A binder for this site on the bacterial toxin CcdB has to recognize two kinds of surface at once. The strands expose leucine, valine and phenylalanine side chains, while charged residues lie close around them. Covering the nonpolar patch therefore brings the binder up against groups that give up water only at a cost.

The target sequence is: MQFTVYRSRGRNAAFPFVIDVTSDIIGEINRRIVIPLTPIERFSRIRPPERLNPILLLVDGKEYVLMTHETATVPVNALGTKFCDASAHRTLIKGALDFMLDGI

The starting binder, an antibody Fv, is: VH: QVQLVQSGAEVKKPGASVKVSCKASGYTITDHGMNWMRQAPGQGLEWMGWIITNEDDTTYADKFQGRVTFTLDTSISTAYMELSRLRSDDTAVYYCARISESPISLDYWGQGTLVTVSS VL: DVVMTQSPLSLPVTLGQPASISCRSSQSLLAYSGKNLLHWYLQKPGQSPQLLIYLASNRASGVPDRFSGSGSGTDFTLKISRVEAEDVGVYYCMQTKKEPRTFGQGTKLEIK

Co-folded model of the target and the binder:
């Protein structure tokens, strides 16, 4: 479940996907900590900060910005359908969270 | 170990349909997309399309649109490709291959399924 | 469709000598992140294709370091520094930037 990409519910073009970053060891929680993903085209004029907002290449061959500063909790039942597993991006995502929380 | 095992060779007549299976093991089939390719005898590789998690996340190359359907049965970790209205030029080896999630390359391939279309 | 053009189509090589295969795309394969969405596969005789190089220059797991990939945008090269007998087969480049995903025609490497 950690590093699973889910579709956002509804028609939110800014955040078509969210990625679950909740540790799988935390078993009794009905809420997930998620980071939104937004299409890179939203940043064609202004480059996102690389360390805070890394770019993820997903299985559809498209690039998404990790909106780390938009991290939130959602109820498990508010997640849309699974899109893919993105655990290969673990280091990049954890690095963005570490940067946001600790500056390093 | 990731492994993709395809169904056996098939002989079909023009106008029939064929359904090729691809059983995945060593990973959860919905964690990666599945591509389908074919290779006519003595020729190169041709991409037919892909399916990610269900029938709603499918893409078909225009050449096959309307004739090909991709499905998944997650309960038995199996992907299927069905090609209808077969023609003699559909004779080929058909391959499934999974999408690597990070680099989107095709990191594991099935052994191939020969489909022969002859009258 | 993105057209992928390989050269040469036939490549006889003496054992131990270098080999080089070119792949050219009709459109840039460079993504916003700076990654080139171009991959190389080897199909050995009687076998399924196997991944050699992903994202233009990264060796897949278990691929010997005599294989290297380079290039960016529209022009890509696969090099084998010292050809071995096990390298015989057909080499394909593949692009994954645009749908339909497309392959080059293949380059058949043979030992002469």

All structures and statements about binding here come from prediction, and none has been measured. The prefixes H: and L: mark the antibody's heavy and light chains, and unprefixed residues belong to CcdB. Numbering runs sequentially along each chain rather than following an antibody scheme.

At the start, H:Ile52, H:Ile99, H:Ile104 and L:Leu37 together cover Leu57, Val59 and Phe83. H:Asp31 and H:Asp57 form salt bridges with Lys82 and Arg7 respectively, and the CDR-L1 loop hydrogen-bonds to Glu63. Each variant is built on, and compared with, the best design so far, called the template.

The first variant combines H:glutamate 101 to arginine, L:threonine 96 to arginine and L:arginine 101 to lysine, and is strongly disfavored by the calculation. In the template, H:Glu101 lies against Asp85 and Ala86, L:Thr96 grazes Gly61, and L:Arg101 hydrogen-bonds to the Val59 backbone. The variant cannot be placed reliably on the target, so there are no new contacts to interpret, and no single substitution can be blamed.

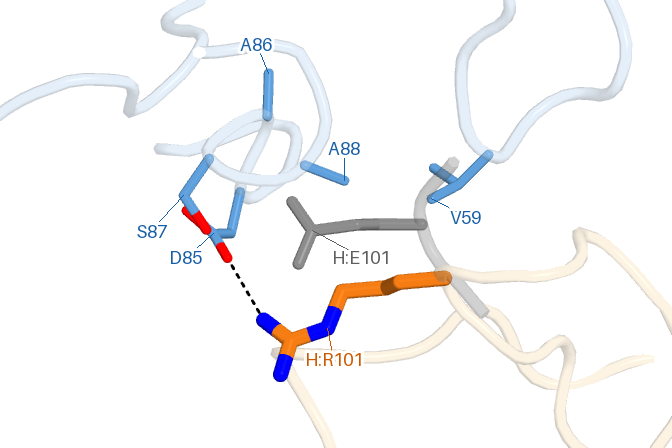
H:glutamate 101 to arginine near Val59 and Asp85 to Ala88, with the old side chain gray, the new one orange and target residues blue. Only one of the repeated predictions is pictured each time, with dashes for its possible hydrogen bonds; the text counts only contacts that most of the models share.

On its own, L:arginine 101 to phenylalanine is expected to hurt greatly. Again no dependable model of the complex emerges. A phenyl ring cannot donate the hydrogen bond that this CDR-L3 arginine offers the Val59 backbone, which may be part of the reason.

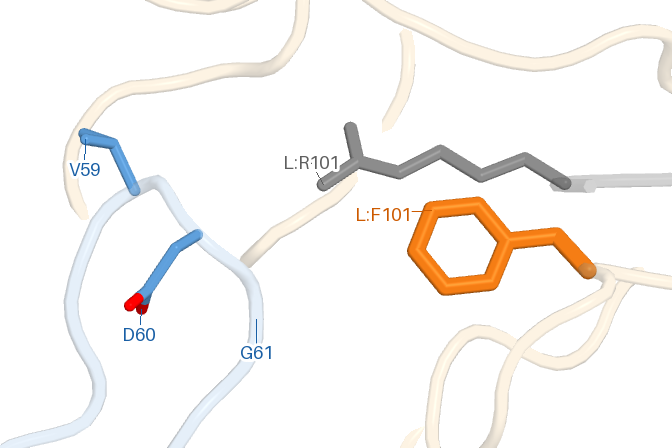
L:arginine 101 to phenylalanine beside Val59, Asp60 and Gly61.

With H:isoleucine 52 to alanine, H:glutamate 101 to serine and L:alanine 31 to threonine together, the antibody is predicted to bind more tightly. H:Ser101, in CDR-H3, removes a negative charge from beside Asp85 and hydrogen-bonds to that residue's backbone, replacing a bond to Ala86. L:Thr31 hydrogen-bonds to Glu63, which alanine scarcely reaches. H:Ala52 gives up Val59 but keeps Phe83, now also touched by H:Trp50. Relief of charge repulsion is a plausible contribution, although the effects cannot be separated. All three substitutions enter the template.

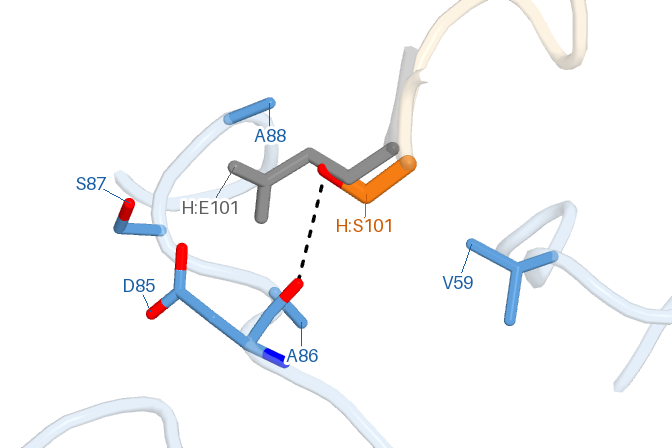
H:glutamate 101 to serine, shown with Val59, Asp85 and Ala86.

Changing H:serine 101 to arginine leaves predicted binding about the same. Arginine forms a salt bridge with Asp85 and a hydrogen bond to Ser87, but the Asp85 backbone loses its bonds to both the serine and H:Asp31. Gains and losses appear to cancel, and serine stays. This tolerance suggests that the same arginine is not, by itself, the trouble in the first variant, though the template differs.

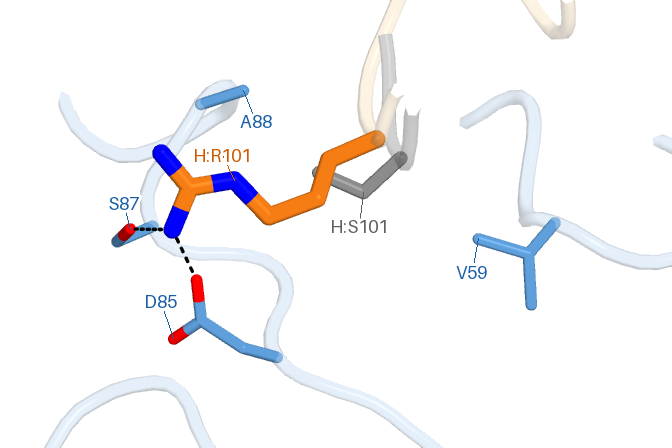
H:serine 101 to arginine among Val59, Asp85, Ser87 and Ala88.

Next door, H:serine 100 to threonine is essentially neutral in the calculation. Either residue only brushes Val59, so the added methyl group seems to find little to cover. The template keeps serine.

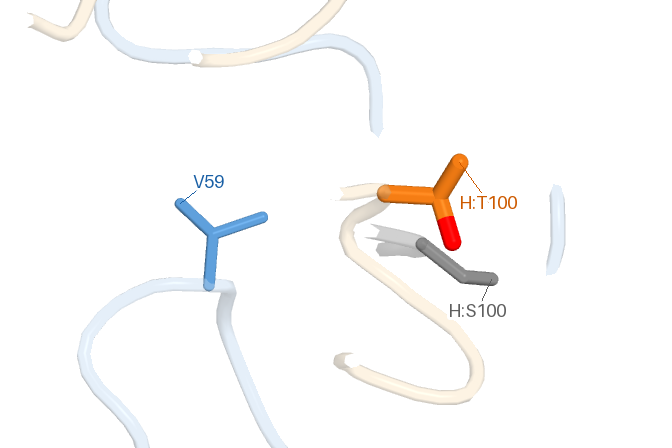
H:serine 100 to threonine near Val59.

In CDR-H2, H:threonine 53 to asparagine is expected to help. Asparagine preserves the hydrogen bond to the Lys82 backbone while giving up threonine's close fit against Lys82 and Phe83. Farther along the loop, H:Glu55 now meets Thr81, and H:Asp56 rests against Arg7 and hydrogen-bonds to Thr81. The benefit may thus come from how the whole loop settles. Asparagine is carried forward.

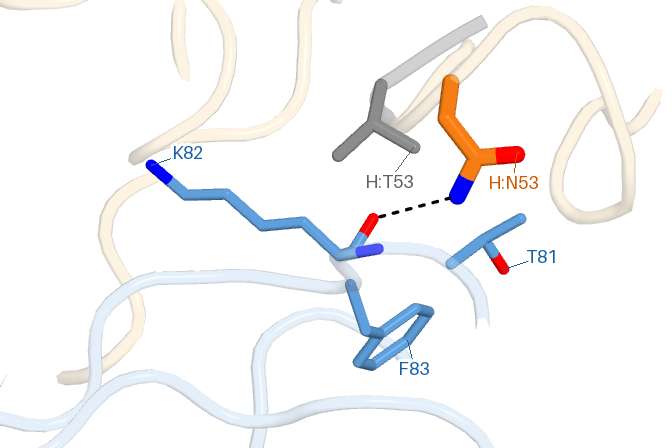
H:threonine 53 to asparagine alongside Thr81, Lys82 and Phe83.

When the same position goes from H:asparagine 53 to proline, predicted binding is sharply reduced. Proline touches Phe83 but has no hydrogen-bond donor for the Lys82 backbone. H:Asp56 also loses Arg7 and Thr81, and H:Asp31 loses its backbone bond to Asp85. The rigid ring probably disturbs the loop as well as removing a polar link, and asparagine is retained.

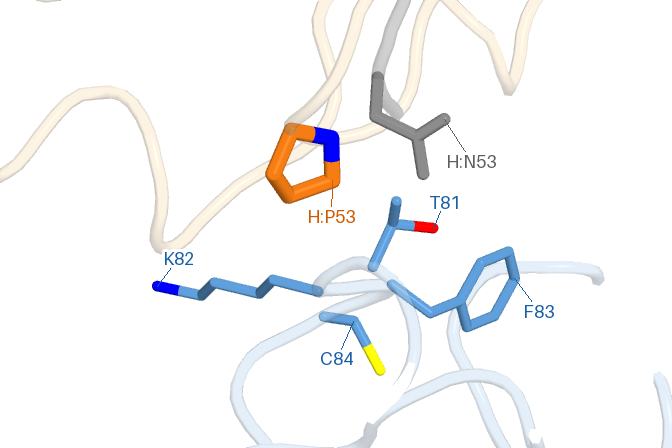
H:asparagine 53 to proline beside the target strand from Thr81 to Cys84.

The variant carrying H:proline 103 to threonine is more likely to bind, by the model. Neither residue makes a lasting contact with CcdB. Elsewhere, H:Ser101 reaches Val59 and L:Lys35 reaches Leu57, while H:Ile104 leaves Leu58 and L:Thr31 loses its hydrogen bond to Glu63. These exchanges do not clearly explain the result, although removing proline may let CDR-H3 adjust. Threonine joins the template.

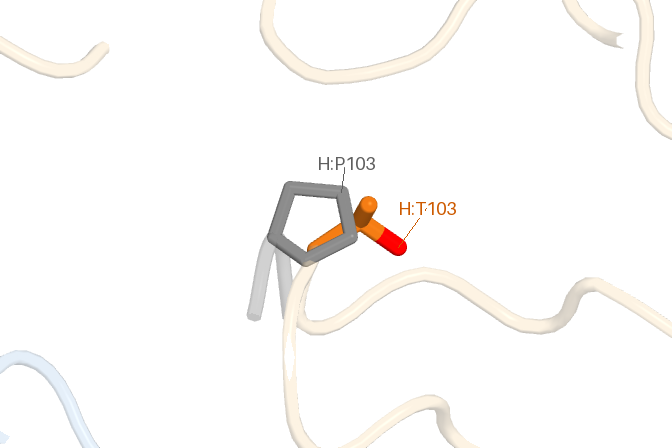
H:proline 103 to threonine, with no target residue near enough to be drawn.

Substituting L:arginine 101 to isoleucine gives an antibody predicted to bind more weakly. Isoleucine has no stable contact with the target, so the bond to the Val59 backbone disappears. H:Ser101 and H:Ile104 also come away from Val59, and the serine loses its bond to Asp85. Taken with the phenylalanine variant, this suggests that the long, polar arginine helps seat the surrounding interface. It stays in place.

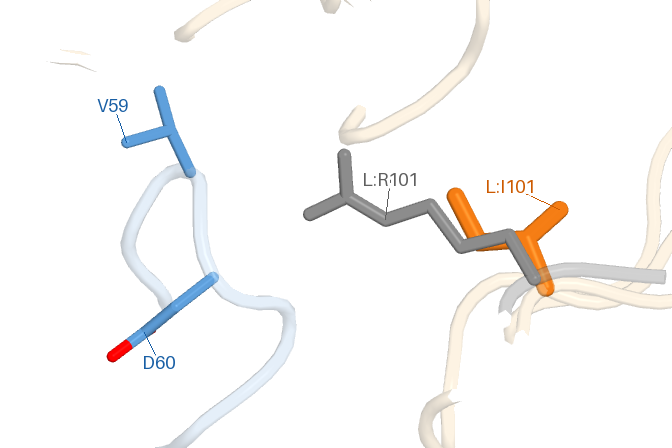
L:arginine 101 to isoleucine near Val59 and Asp60.

The combination of H:tryptophan 50 to arginine, L:threonine 31 to isoleucine and L:tyrosine 32 to phenylalanine is heavily disfavored by the calculation. Tryptophan spans Val59, Asp60 and Phe83, whereas arginine engages none of them steadily, and other CDR-H2 contacts fall away. The light chain actually adds contacts, L:Ile31 with Leu57 and L:Phe32 with Ile55. Loss of the broad indole ring is therefore the likeliest cause, though it is not isolated. None of these substitutions is kept.

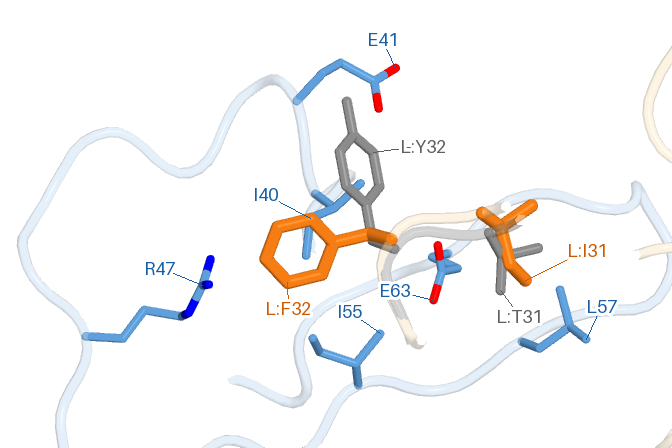
L:tyrosine 32 to phenylalanine and L:threonine 31 to isoleucine, with Ile40, Arg47, Ile55, Leu57 and Glu63.

Lengthening H:aspartate 56 to glutamate is expected to hurt. Aspartate lies against Arg7 and hydrogen-bonds to Thr81, while glutamate only skims both, and neighboring H:Glu55 loses Thr81 too. Since the charge is the same, the position of the carboxylate seems to be what matters. Aspartate remains.

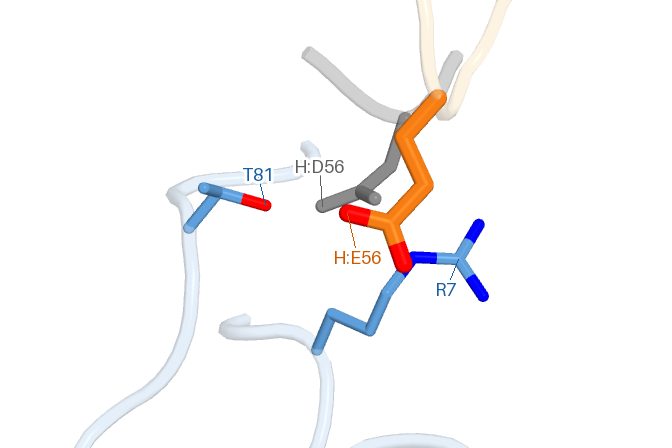
H:aspartate 56 to glutamate next to Arg7 and Thr81.

For L:tyrosine 32 to leucine, predicted binding is practically unchanged. Leucine loses Arg47, and H:Ile99 parts from Val59, but the contact with helical Ile40 and the backbone hydrogen bond to Glu63 survive. The aromatic ring appears dispensable when another nonpolar side chain covers Ile40. Tyrosine stays in the template.

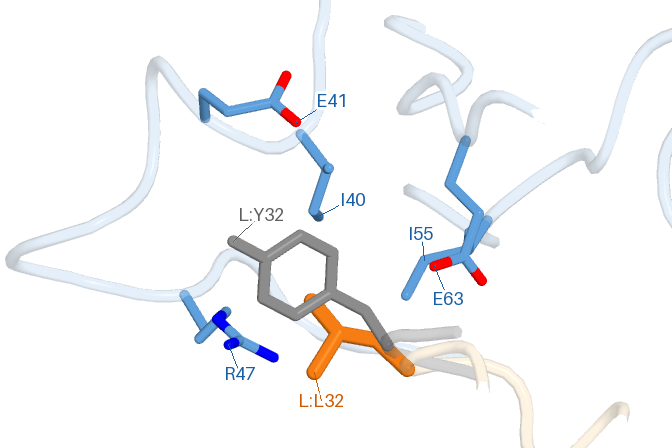
L:tyrosine 32 to leucine amid Ile40, Arg47, Ile55 and Glu63.

In CDR-H1, H:aspartate 31 to glutamine makes binding less likely, by the model. Glutamine still touches Asp85 but loses the backbone bond to it, along with the salt bridge to Lys82. H:Thr30 and H:Asn53 lose their hydrogen bonds to Lys82 as well. The charge pair probably organizes this polar network, and the template keeps aspartate.

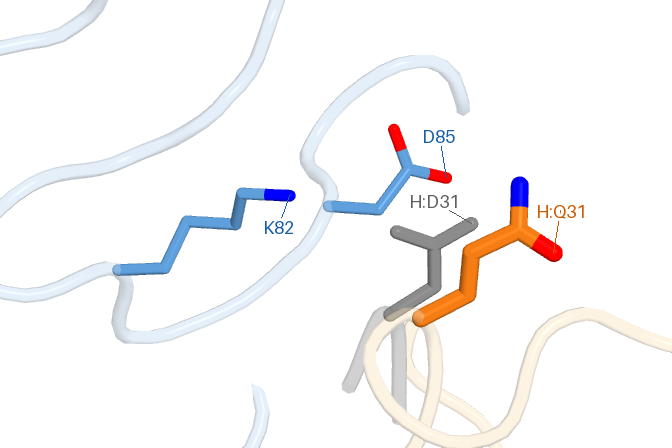
H:aspartate 31 to glutamine with Lys82 and Asp85.

A variant joining H:aspartate 56 to leucine, L:serine 33 to lysine and L:lysine 97 to leucine is predicted to bind more weakly. H:Leu56 abandons Arg7 and Thr81. L:Lys33 trades serine's side-chain hydrogen bond to Glu63 for a salt bridge with Glu50 and contact with Ile55, while L:Leu97, like the lysine it replaces, hardly reaches Gly61. The loss of H:Asp56 echoes the glutamate variant, but its share of the effect is uncertain. The template is unchanged.

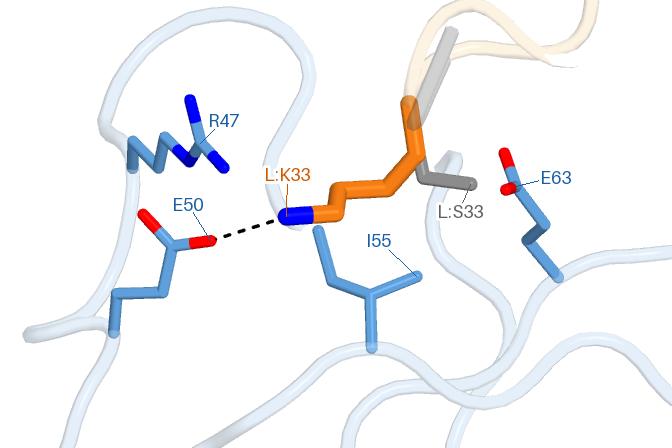
L:serine 33 to lysine near Arg47, Glu50, Ile55 and Glu63.

Together, H:tryptophan 50 to serine, H:serine 102 to phenylalanine and L:serine 33 to asparagine reduce predicted binding. The small H:Ser50 makes none of tryptophan's contacts. H:Phe102 gains surface against Asp85 and Ala88, and L:Asn33 hydrogen-bonds to the Ile55 backbone in place of serine's side-chain bond to Glu63. These additions may fail to repay the missing indole, although again no substitution is isolated. The variant is set aside.

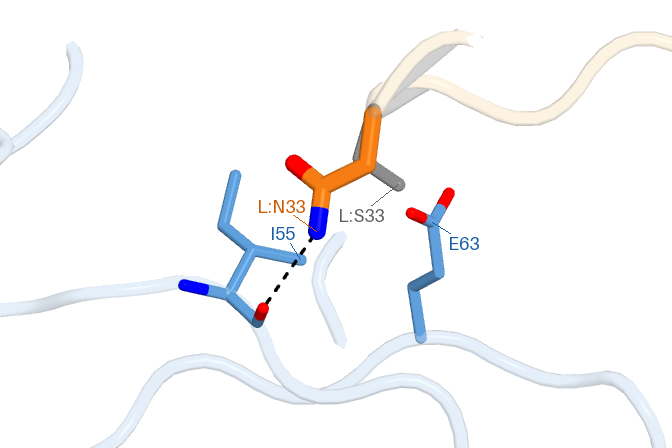
L:serine 33 to asparagine beside Ile55 and Glu63.

The best design of the series carries H:Ala52, H:Asn53, H:Ser101, H:Thr103 and L:Thr31, and is predicted to bind far more tightly than the starting antibody.

Its sequence is: VH: QVQLVQSGAEVKKPGASVKVSCKASGYTITDHGMNWMRQAPGQGLEWMGWIANNEDDTTYADKFQGRVTFTLDTSISTAYMELSRLRSDDTAVYYCARISSSTISLDYWGQGTLVTVSS VL: DVVMTQSPLSLPVTLGQPASISCRSSQSLLTYSGKNLLHWYLQKPGQSPQLLIYLASNRASGVPDRFSGSGSGTDFTLKISRVEAEDVGVYYCMQTKKEPRTFGQGTKLEIK

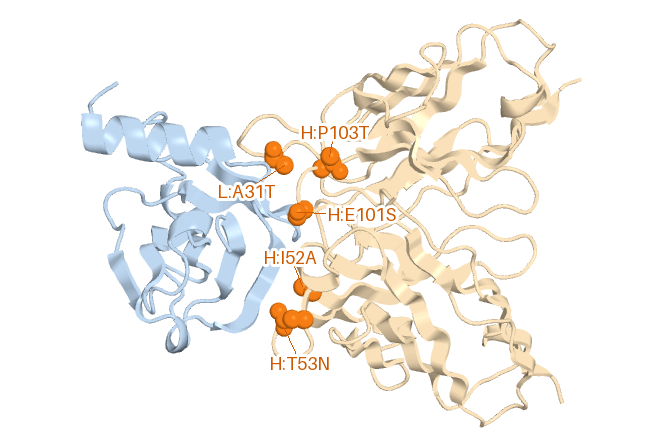
The final complex, with CcdB pale blue, the antibody pale orange and the side chains that differ from the start as orange spheres.

Against this site, the predictions favor a nonpolar center held within accurately placed polar contacts. A broad aromatic side chain at H:Trp50 covers Val59 and Phe83, with aliphatic H:Ile99, H:Ile104 and L:Leu37 completing the cover over Val59 and Leu57. Around them, the favored arrangement has short acidic side chains, H:Asp31 facing Lys82 and H:Asp56 and H:Asp57 facing Arg7. It also has hydrogen-bond donors for the target's backbone: L:Arg101 for Val59, H:Asn53 for Lys82 and H:Ser101 for Asp85. CDR-L1 holds Glu63 through its backbone and L:Ser33.

The model allows some latitude at H:Ser100, H:Ser101 and L:Tyr32. It disfavors proline in place of H:Asn53 or H:Thr103, nonpolar replacements for L:Arg101, a neutral amide in place of H:Asp31 and a longer acid in place of H:Asp56. On the less direct evidence of combined substitutions, it also argues against removing H:Trp50 or putting an acidic CDR-H3 side chain beside Asp85.